User: The target is the ribosomal silencing factor RsfS from Bacillota.

Target sequence: MLLSPQAMVNIAVLAAEEKKSWDVTVLDIRKITVIADYFIICSGRSKTQVQAIAENILEKMEREGVTAQRREGFREGEWVLLDFGDVVVHIFQDAVRQFYNLERLWGDAPVVGVPVNI

Starting binder sequence: SIIEELIKEAYKLIEELEKLIEEIRKSGEGKEVKKSKLITRLYMLVIAASVARKNKEVLEKTKNVLEEYLKYVDSDDEMVKILLKEIENYLKKN

Computed backbone of the complex, before any changes:
Amino acid sequence: MLLSPQAMVNIAVLAAEEKKSWDVTVLDIRKITVIADYFIICSGRSKTQVQAIAENILEKMEREGVTAQRREGFREGEWVLLDFGDVVVHIFQDAVRQFYNLERLWGDAPVVGVPVNI
Amino acid sequence: SIIEELIKEAYKLIEELEKLIEEIRKSGEGKEVKKSKLITRLYMLVIAASVARKNKEVLEKTKNVLEEYLKYVDSDDEMVKILLKEIENYLKKN
């Protein structure tokens, strides 16, 4: 309705940074898949911090009238997914982020006729 | 190449997803946690498969995993239905 995907990204990034998330990366996936406009990838050092990051993002988005359509992994706090529609947030414990070796998707994913980090 | 690395990661995710689905089929124990693990990995698999969309084998395997998810895990998952349609469209264009 009123909140643009870019505004949602700004809210989520600031909320993650407020809880001391690190290596916060925004991926523009609009030309890759219909799943969302942006992925936000960020990290916490512990289950407790991952959960705190997720809670703060949810709270700030709710204040702007945006409710998550899907929330996965919160209880385990290892890899939390928050789906707000046009924006999807991935919050990892660092060890999980390193184990899956997905760093190339987050920071320097290739452009194969389609930009991924605009 | 970066595309070859994305294909390798897609196969890794496909293998993990197939294992999780089979575990749900056999036991059902811990289904909600396993379903959450499926969803997080599916979101990433679709990215990798979409970037490497000229690789028909990756697309076919991705389609298979999405179909098995709908068949054995949650037939009402609308996001997974949308993702399946997207992968099917890529296959039609190849």

Every structure and binding effect discussed here is a computational prediction, not a measurement.

Is the first candidate, E9L, predicted to lose affinity for the target?

Expert: No, it gains predicted affinity. In the binder's first helix, Glu9 rests against the target's Leu102, while Leu9 also reaches the target's Tyr100. A hydrophobic side chain probably suits this leucine and aromatic ring better than a charged one. E9L is carried forward.

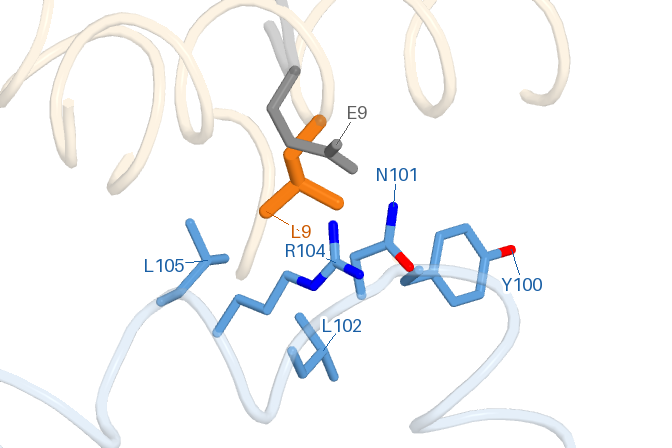
E9L is shown with the old side chain in gray, the new one in orange and target residues, including Tyr100 and Leu102, in blue. Throughout, dashed lines are the polar contacts of just the one model drawn; a bond that most other predictions lack is treated as absent in the text.

User: Against the best design so far, how would you tag S50R with M79S: better, worse or tie?

Expert: Worse, by a large predicted margin. In the binder's second helix, Arg50 keeps serine's contact with target Ile32 and adds a hydrogen bond to its backbone. In the fourth helix, Ser79 gives up methionine's contact with target Ile35 and only grazes target Arg70. Losing that hydrophobic contact may be costly, but either swap could be responsible. Both are dropped.

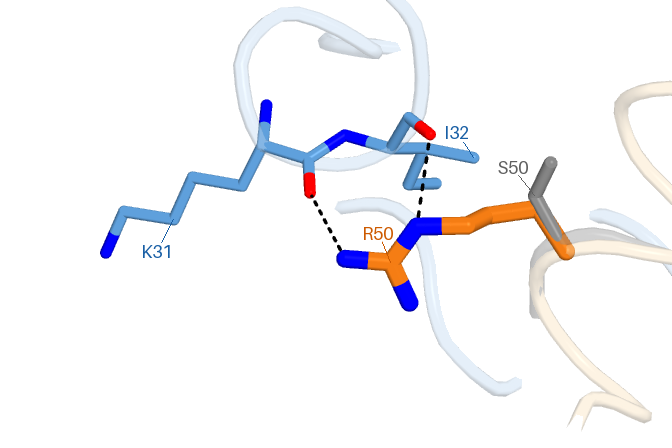
S50R is shown beside the target's Lys31 and Ile32.

User: Is predicted binding preserved, improved or reduced following T40I?

Expert: Preserved. Thr40, in the binder's second helix, lies against target Trp79, and isoleucine extends to target Glu72 and Leu81 as well. The wider contact brings no clear benefit, so threonine stays.

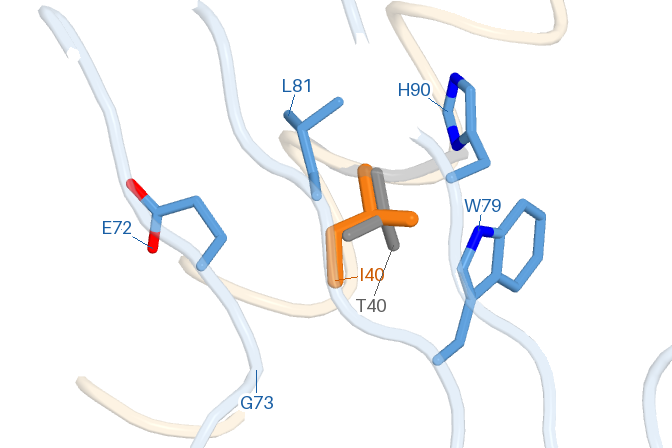
T40I is shown with the target's Glu72, Trp79 and Leu81.

User: Should I expect R41W to boost binding?

Expert: No, expect a steep decline. Arg41, in the binder's second helix, leans on target Trp79 and hydrogen-bonds to target Tyr100. Tryptophan keeps the Trp79 contact but loses the bond, and the binder's Glu16 also loses its hydrogen bond to Tyr100. Aromatic bulk seems unable to replace these polar links, so Arg41 stays.

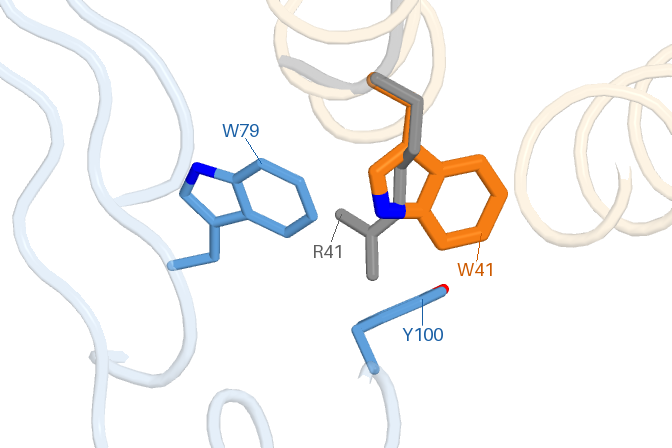
R41W is shown with the target's Trp79 and Tyr100.

User: Is the target predicted to be bound less tightly after V33E?

Expert: No, about equally tightly in the prediction. Both side chains touch target Glu76 from the binder's second helix. Glutamate brings like charges together, yet no clear penalty appears, which the contacts do not explain. Valine stays.

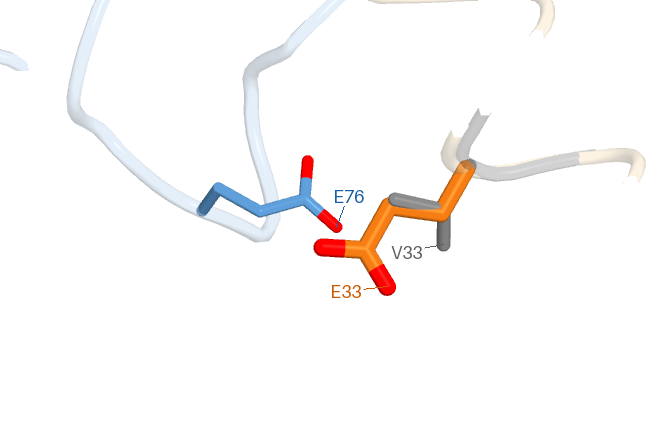
V33E is shown next to the target's Glu76.

User: Does the L13I candidate lose predicted affinity?

Expert: No, predicted affinity is preserved. Leu13, in the binder's first helix, meets target Trp79 and Tyr100, whereas isoleucine meets only Tyr100. Reaching the tryptophan from here appears dispensable. The swap is not kept.

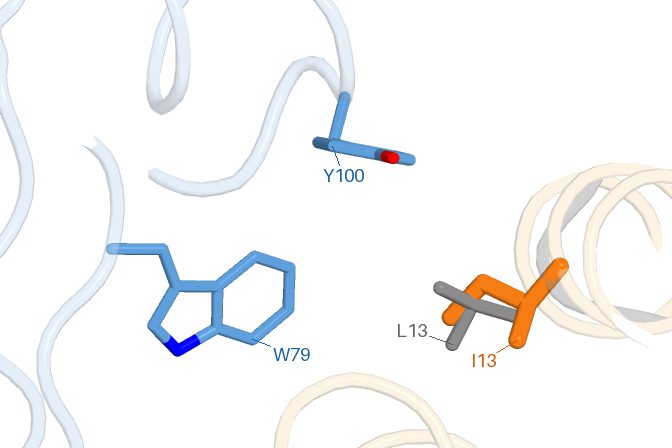
L13I is shown beside the target's Trp79 and Tyr100.

User: Which tag fits the prediction for L6Y: better, worse or tie?

Expert: Better. Leu6, in the binder's first helix, contacts target Leu105. Tyrosine holds that contact, reaches target Pro115 and hydrogen-bonds to target Trp106. The predicted gain plausibly comes from a ring that covers hydrophobic surface while offering a polar tip. L6Y joins E9L in the best design so far.

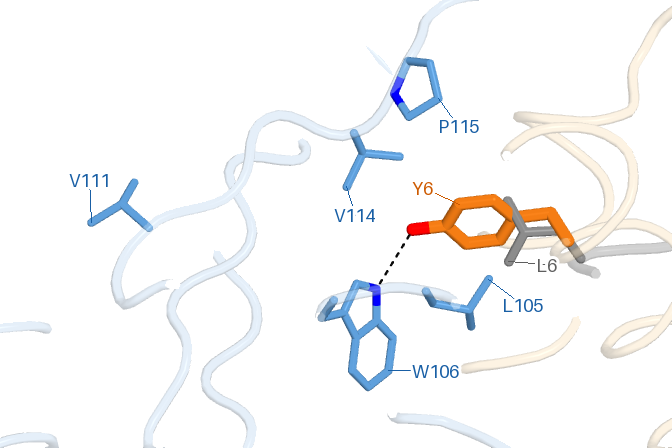
L6Y is shown with the target's Leu105, Trp106 and Pro115.

User: Following I47F and L83M together, is modelled binding preserved, improved or reduced?

Expert: Improved. Ile47, in the binder's second helix, touches target Ile29, Thr33 and Phe39. Phenylalanine trades Thr33 for target Leu27 and Ile32. In the binder's fourth helix, Met83 only brushes target Ile35, where leucine sits firmly. The binder's Val51 and Arg53 also pick up contacts with target Ile32. Fuller coverage of this hydrophobic patch may help, though neither swap can be credited alone. Both are carried forward.

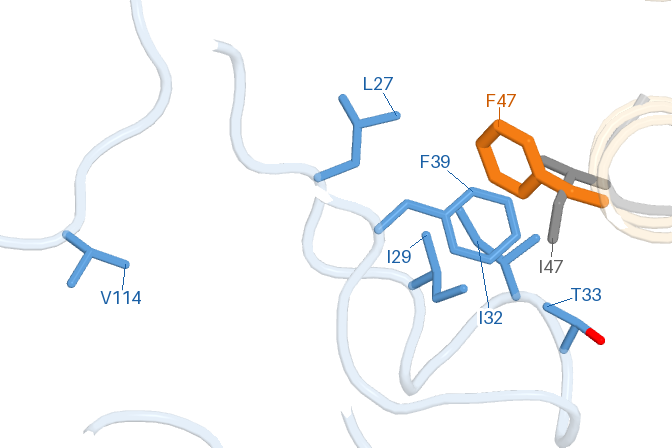
I47F is shown among the target's Leu27, Ile29, Ile32 and Phe39.

User: Should I expect a binding boost from L13N with V33L?

Expert: No, expect little change. The binder's Asn13 keeps leucine's contact with target Tyr100 but not with Trp79, and its Leu33 meets target Glu76 just as valine does. Both positions look tolerant, and neither swap is adopted.

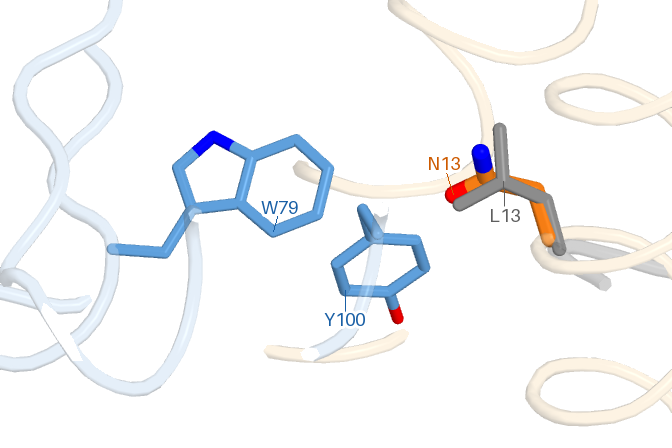
L13N is shown near the target's Trp79 and Tyr100.

User: Will the modelled hold on the target be looser after T40P?

Expert: No, it is predicted to be about as tight. The binder's Pro40 adds target Glu72 and Leu81 to threonine's Trp79 contact, while its Ser36 loses a hydrogen bond and packing with Glu72. Proline often strains a helix, so gains and costs may cancel. Threonine stays.

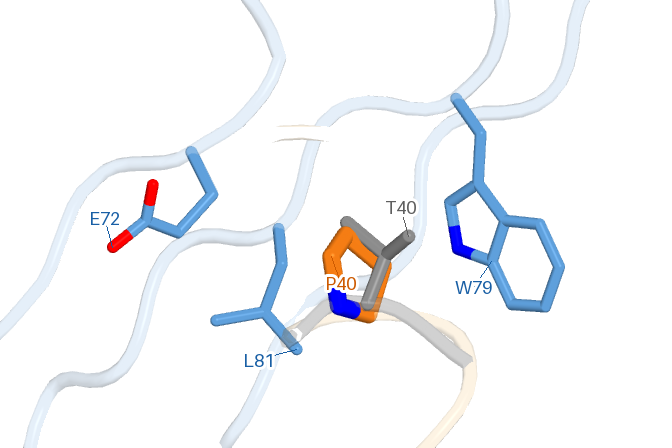
T40P is shown with the target's Glu72, Trp79 and Leu81.

User: Does the candidate with R41F and Y43H lose computed affinity?

Expert: Yes, much of the computed affinity is lost. In the best design so far, binder Arg41 hydrogen-bonds to target Tyr100. Tyr43, on the same helix, hydrogen-bonds to target Asp83 and nestles among target Arg70, Leu81 and Val88. The candidate cannot be placed reliably on the target, so its contacts are unknown. Disruption of these polar anchors is a plausible cause, but the swaps cannot be separated. Both are dropped.

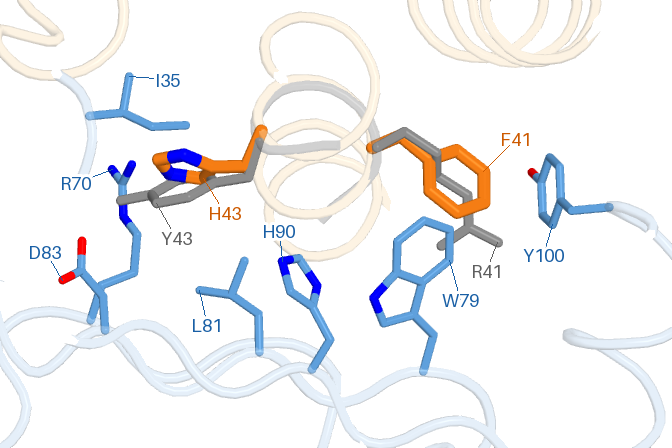
R41F and Y43H are laid onto the earlier design's pose, near the target's Arg70, Trp79, Asp83 and Tyr100.

User: Is K12Q with L13F better, worse or a tie?

Expert: A predicted tie. Lys12, in the binder's first helix, touches target Phe99 and Tyr100 and hydrogen-bonds to the Phe99 backbone, while glutamine retains only the Tyr100 contact. The binder's Phe13 meets target Trp79 and Tyr100, as leucine does. The backbone bond may be minor, or the larger ring may compensate. Neither swap is kept.

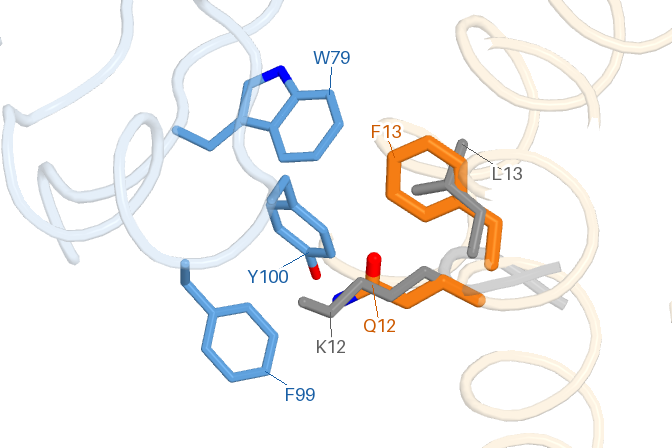
K12Q and L13F are shown with the target's Trp79, Phe99 and Tyr100.

User: Does R53M leave predicted binding preserved, improved or reduced?

Expert: Preserved. Arg53, in a binder loop, hydrogen-bonds to the backbone of target Ile32, whereas methionine makes no lasting contact with the target. That bond apparently adds little, perhaps because water can replace it. Arginine stays.

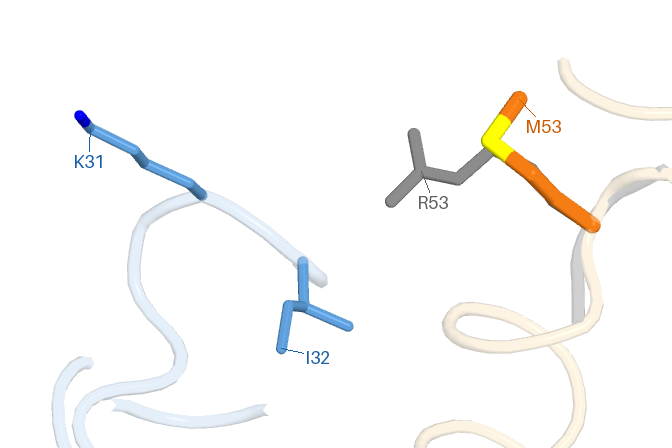
R53M is shown near the target's Lys31 and Ile32.

User: Should I expect stronger binding from S50G?

Expert: No, expect a large decline. The binder's Ser50 sits against target Ile32, which glycine hardly reaches. Binder Met44 also loses target Trp106, and binder Glu16 loses target Phe99, although other contacts form. Glycine may both remove useful packing and loosen the second helix. Serine stays.

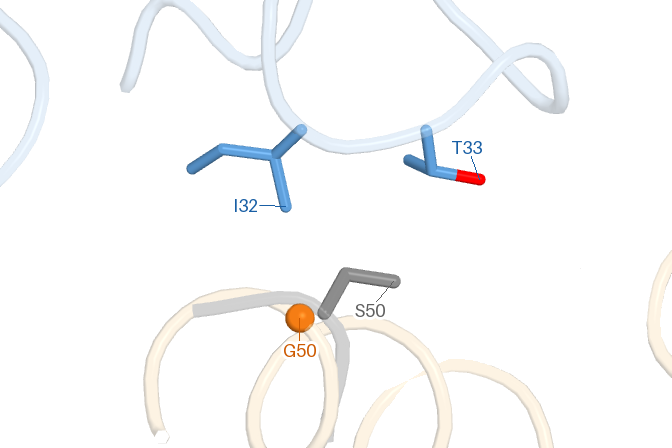
S50G is shown beside the target's Ile32 and Thr33.

User: Will the target be bound less tightly in the prediction for L38I?

Expert: No, predicted binding is about equally tight. Position 38 is in the binder's second helix, but neither side chain makes sustained contact with the target, which probably explains why this conservative swap matters little. Leucine stays.

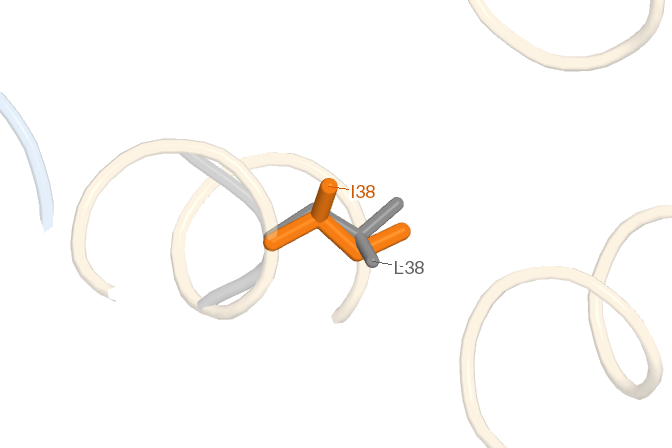
L38I is shown with no target residue close enough to be drawn.

User: Is the candidate combining V46A and F47V expected to lose affinity?

Expert: No, predicted affinity holds. In the binder's second helix, Ala46 retains only a trace of valine's contact with target Ile35. Binder Val47 keeps target Ile29 and Phe39 but lets go of Leu27 and Ile32. The contacts do not explain why shrinking both is tolerated, and the result cautions against crediting the earlier gain to phenylalanine alone. Neither swap is adopted.

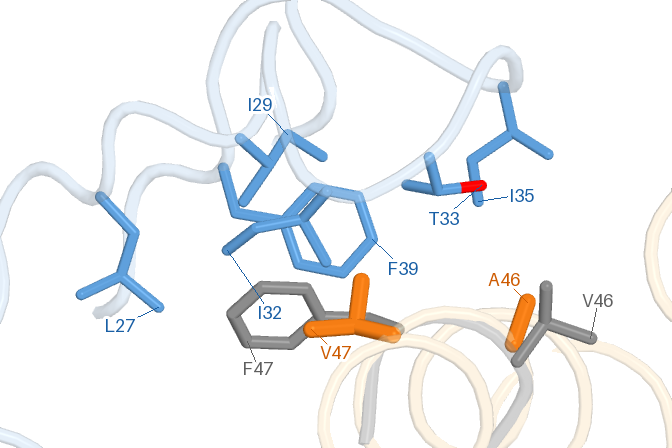
V46A and F47V are shown with the target's Leu27, Ile29, Ile32, Ile35 and Phe39.

User: How would you tag I82E: better, worse or tie?

Expert: A tie in the prediction. From the binder's fourth helix, both isoleucine and glutamate merely skim target Val34, so the new charge probably remains exposed to water. Isoleucine stays.

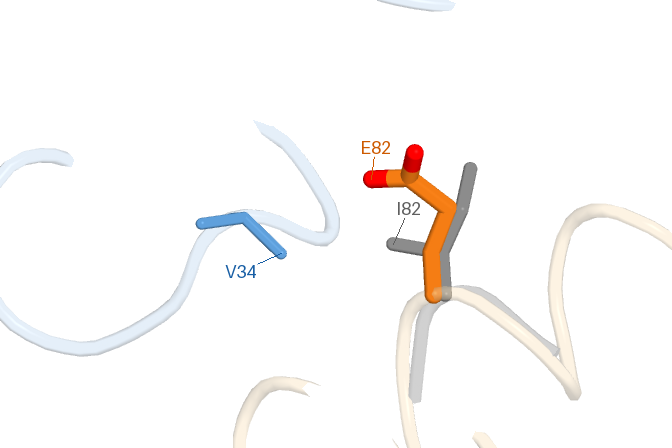
I82E is shown near the target's Val34.

User: Is computed binding preserved, improved or reduced following V51F?

Expert: Preserved. Val51, in the binder's second helix, contacts target Ile32, and the larger ring finds no additional partner. Valine stays.

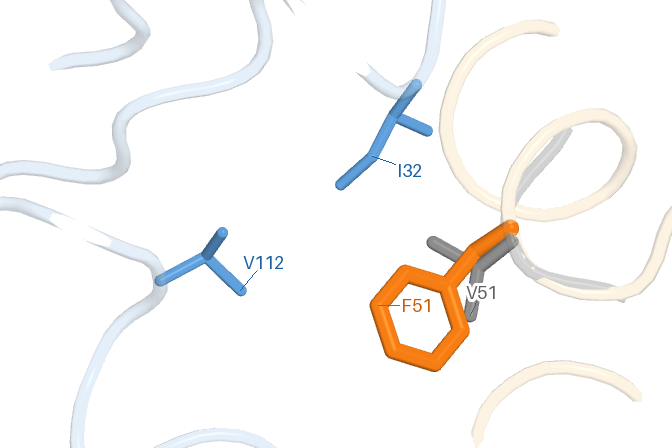
V51F is shown with the target's Ile32 and Val112.

User: Which design is best overall?

Expert: The one carrying L6Y, E9L, I47F and L83M, which is predicted to bind far better than the start and has a confidently modelled interface.

Final sequence: SIIEEYIKLAYKLIEELEKLIEEIRKSGEGKEVKKSKLITRLYMLVFAASVARKNKEVLEKTKNVLEEYLKYVDSDDEMVKIMLKEIENYLKKN

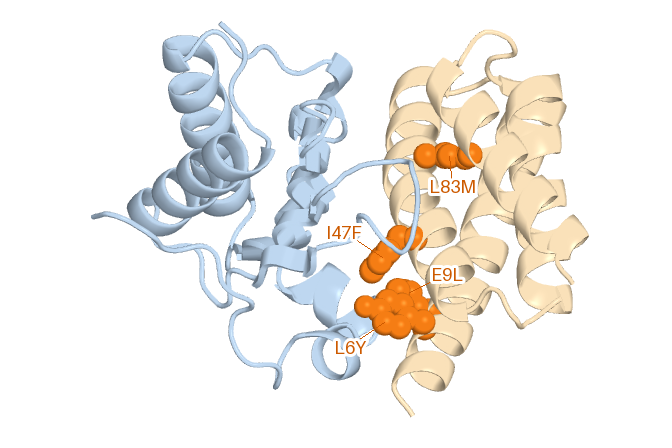
The whole final complex is shown with the target in pale blue, the binder in pale orange and the side chains that differ from the start as orange spheres.

User: What does this target want from a binder?

Expert: On the binder's first helix, the predictions favor a hydrophobic side chain such as Leu9 against target Tyr100 and Leu102, and tyrosine at position 6 to cover target Leu105 and hydrogen-bond to Trp106. Each helps as a single swap.

On the second helix, they favor keeping Arg41 for its hydrogen bond to target Tyr100, and the small Ser50 against target Ile32. Binder Tyr43, bonded to target Asp83, also looks worth keeping, though it is only changed alongside Arg41. The target's hydrophobic patch around Ile29, Ile35 and Phe39 appears to suit nonpolar partners at binder positions 47, 79 and 83. Phe47 with Met83 is favored as a pair, although the ring does not seem essential.

The predictions argue against tryptophan at binder position 41, glycine at 50, and the pairs R41F with Y43H and S50R with M79S. The swaps tried at binder positions 12, 13, 33, 38, 40, 46, 51, 53 and 82 make little difference, some as part of a pair. Extra contact alone does not reliably raise predicted affinity, so the favored approach is to preserve the second helix's polar anchors while matching hydrophobic side chains to the patches around them.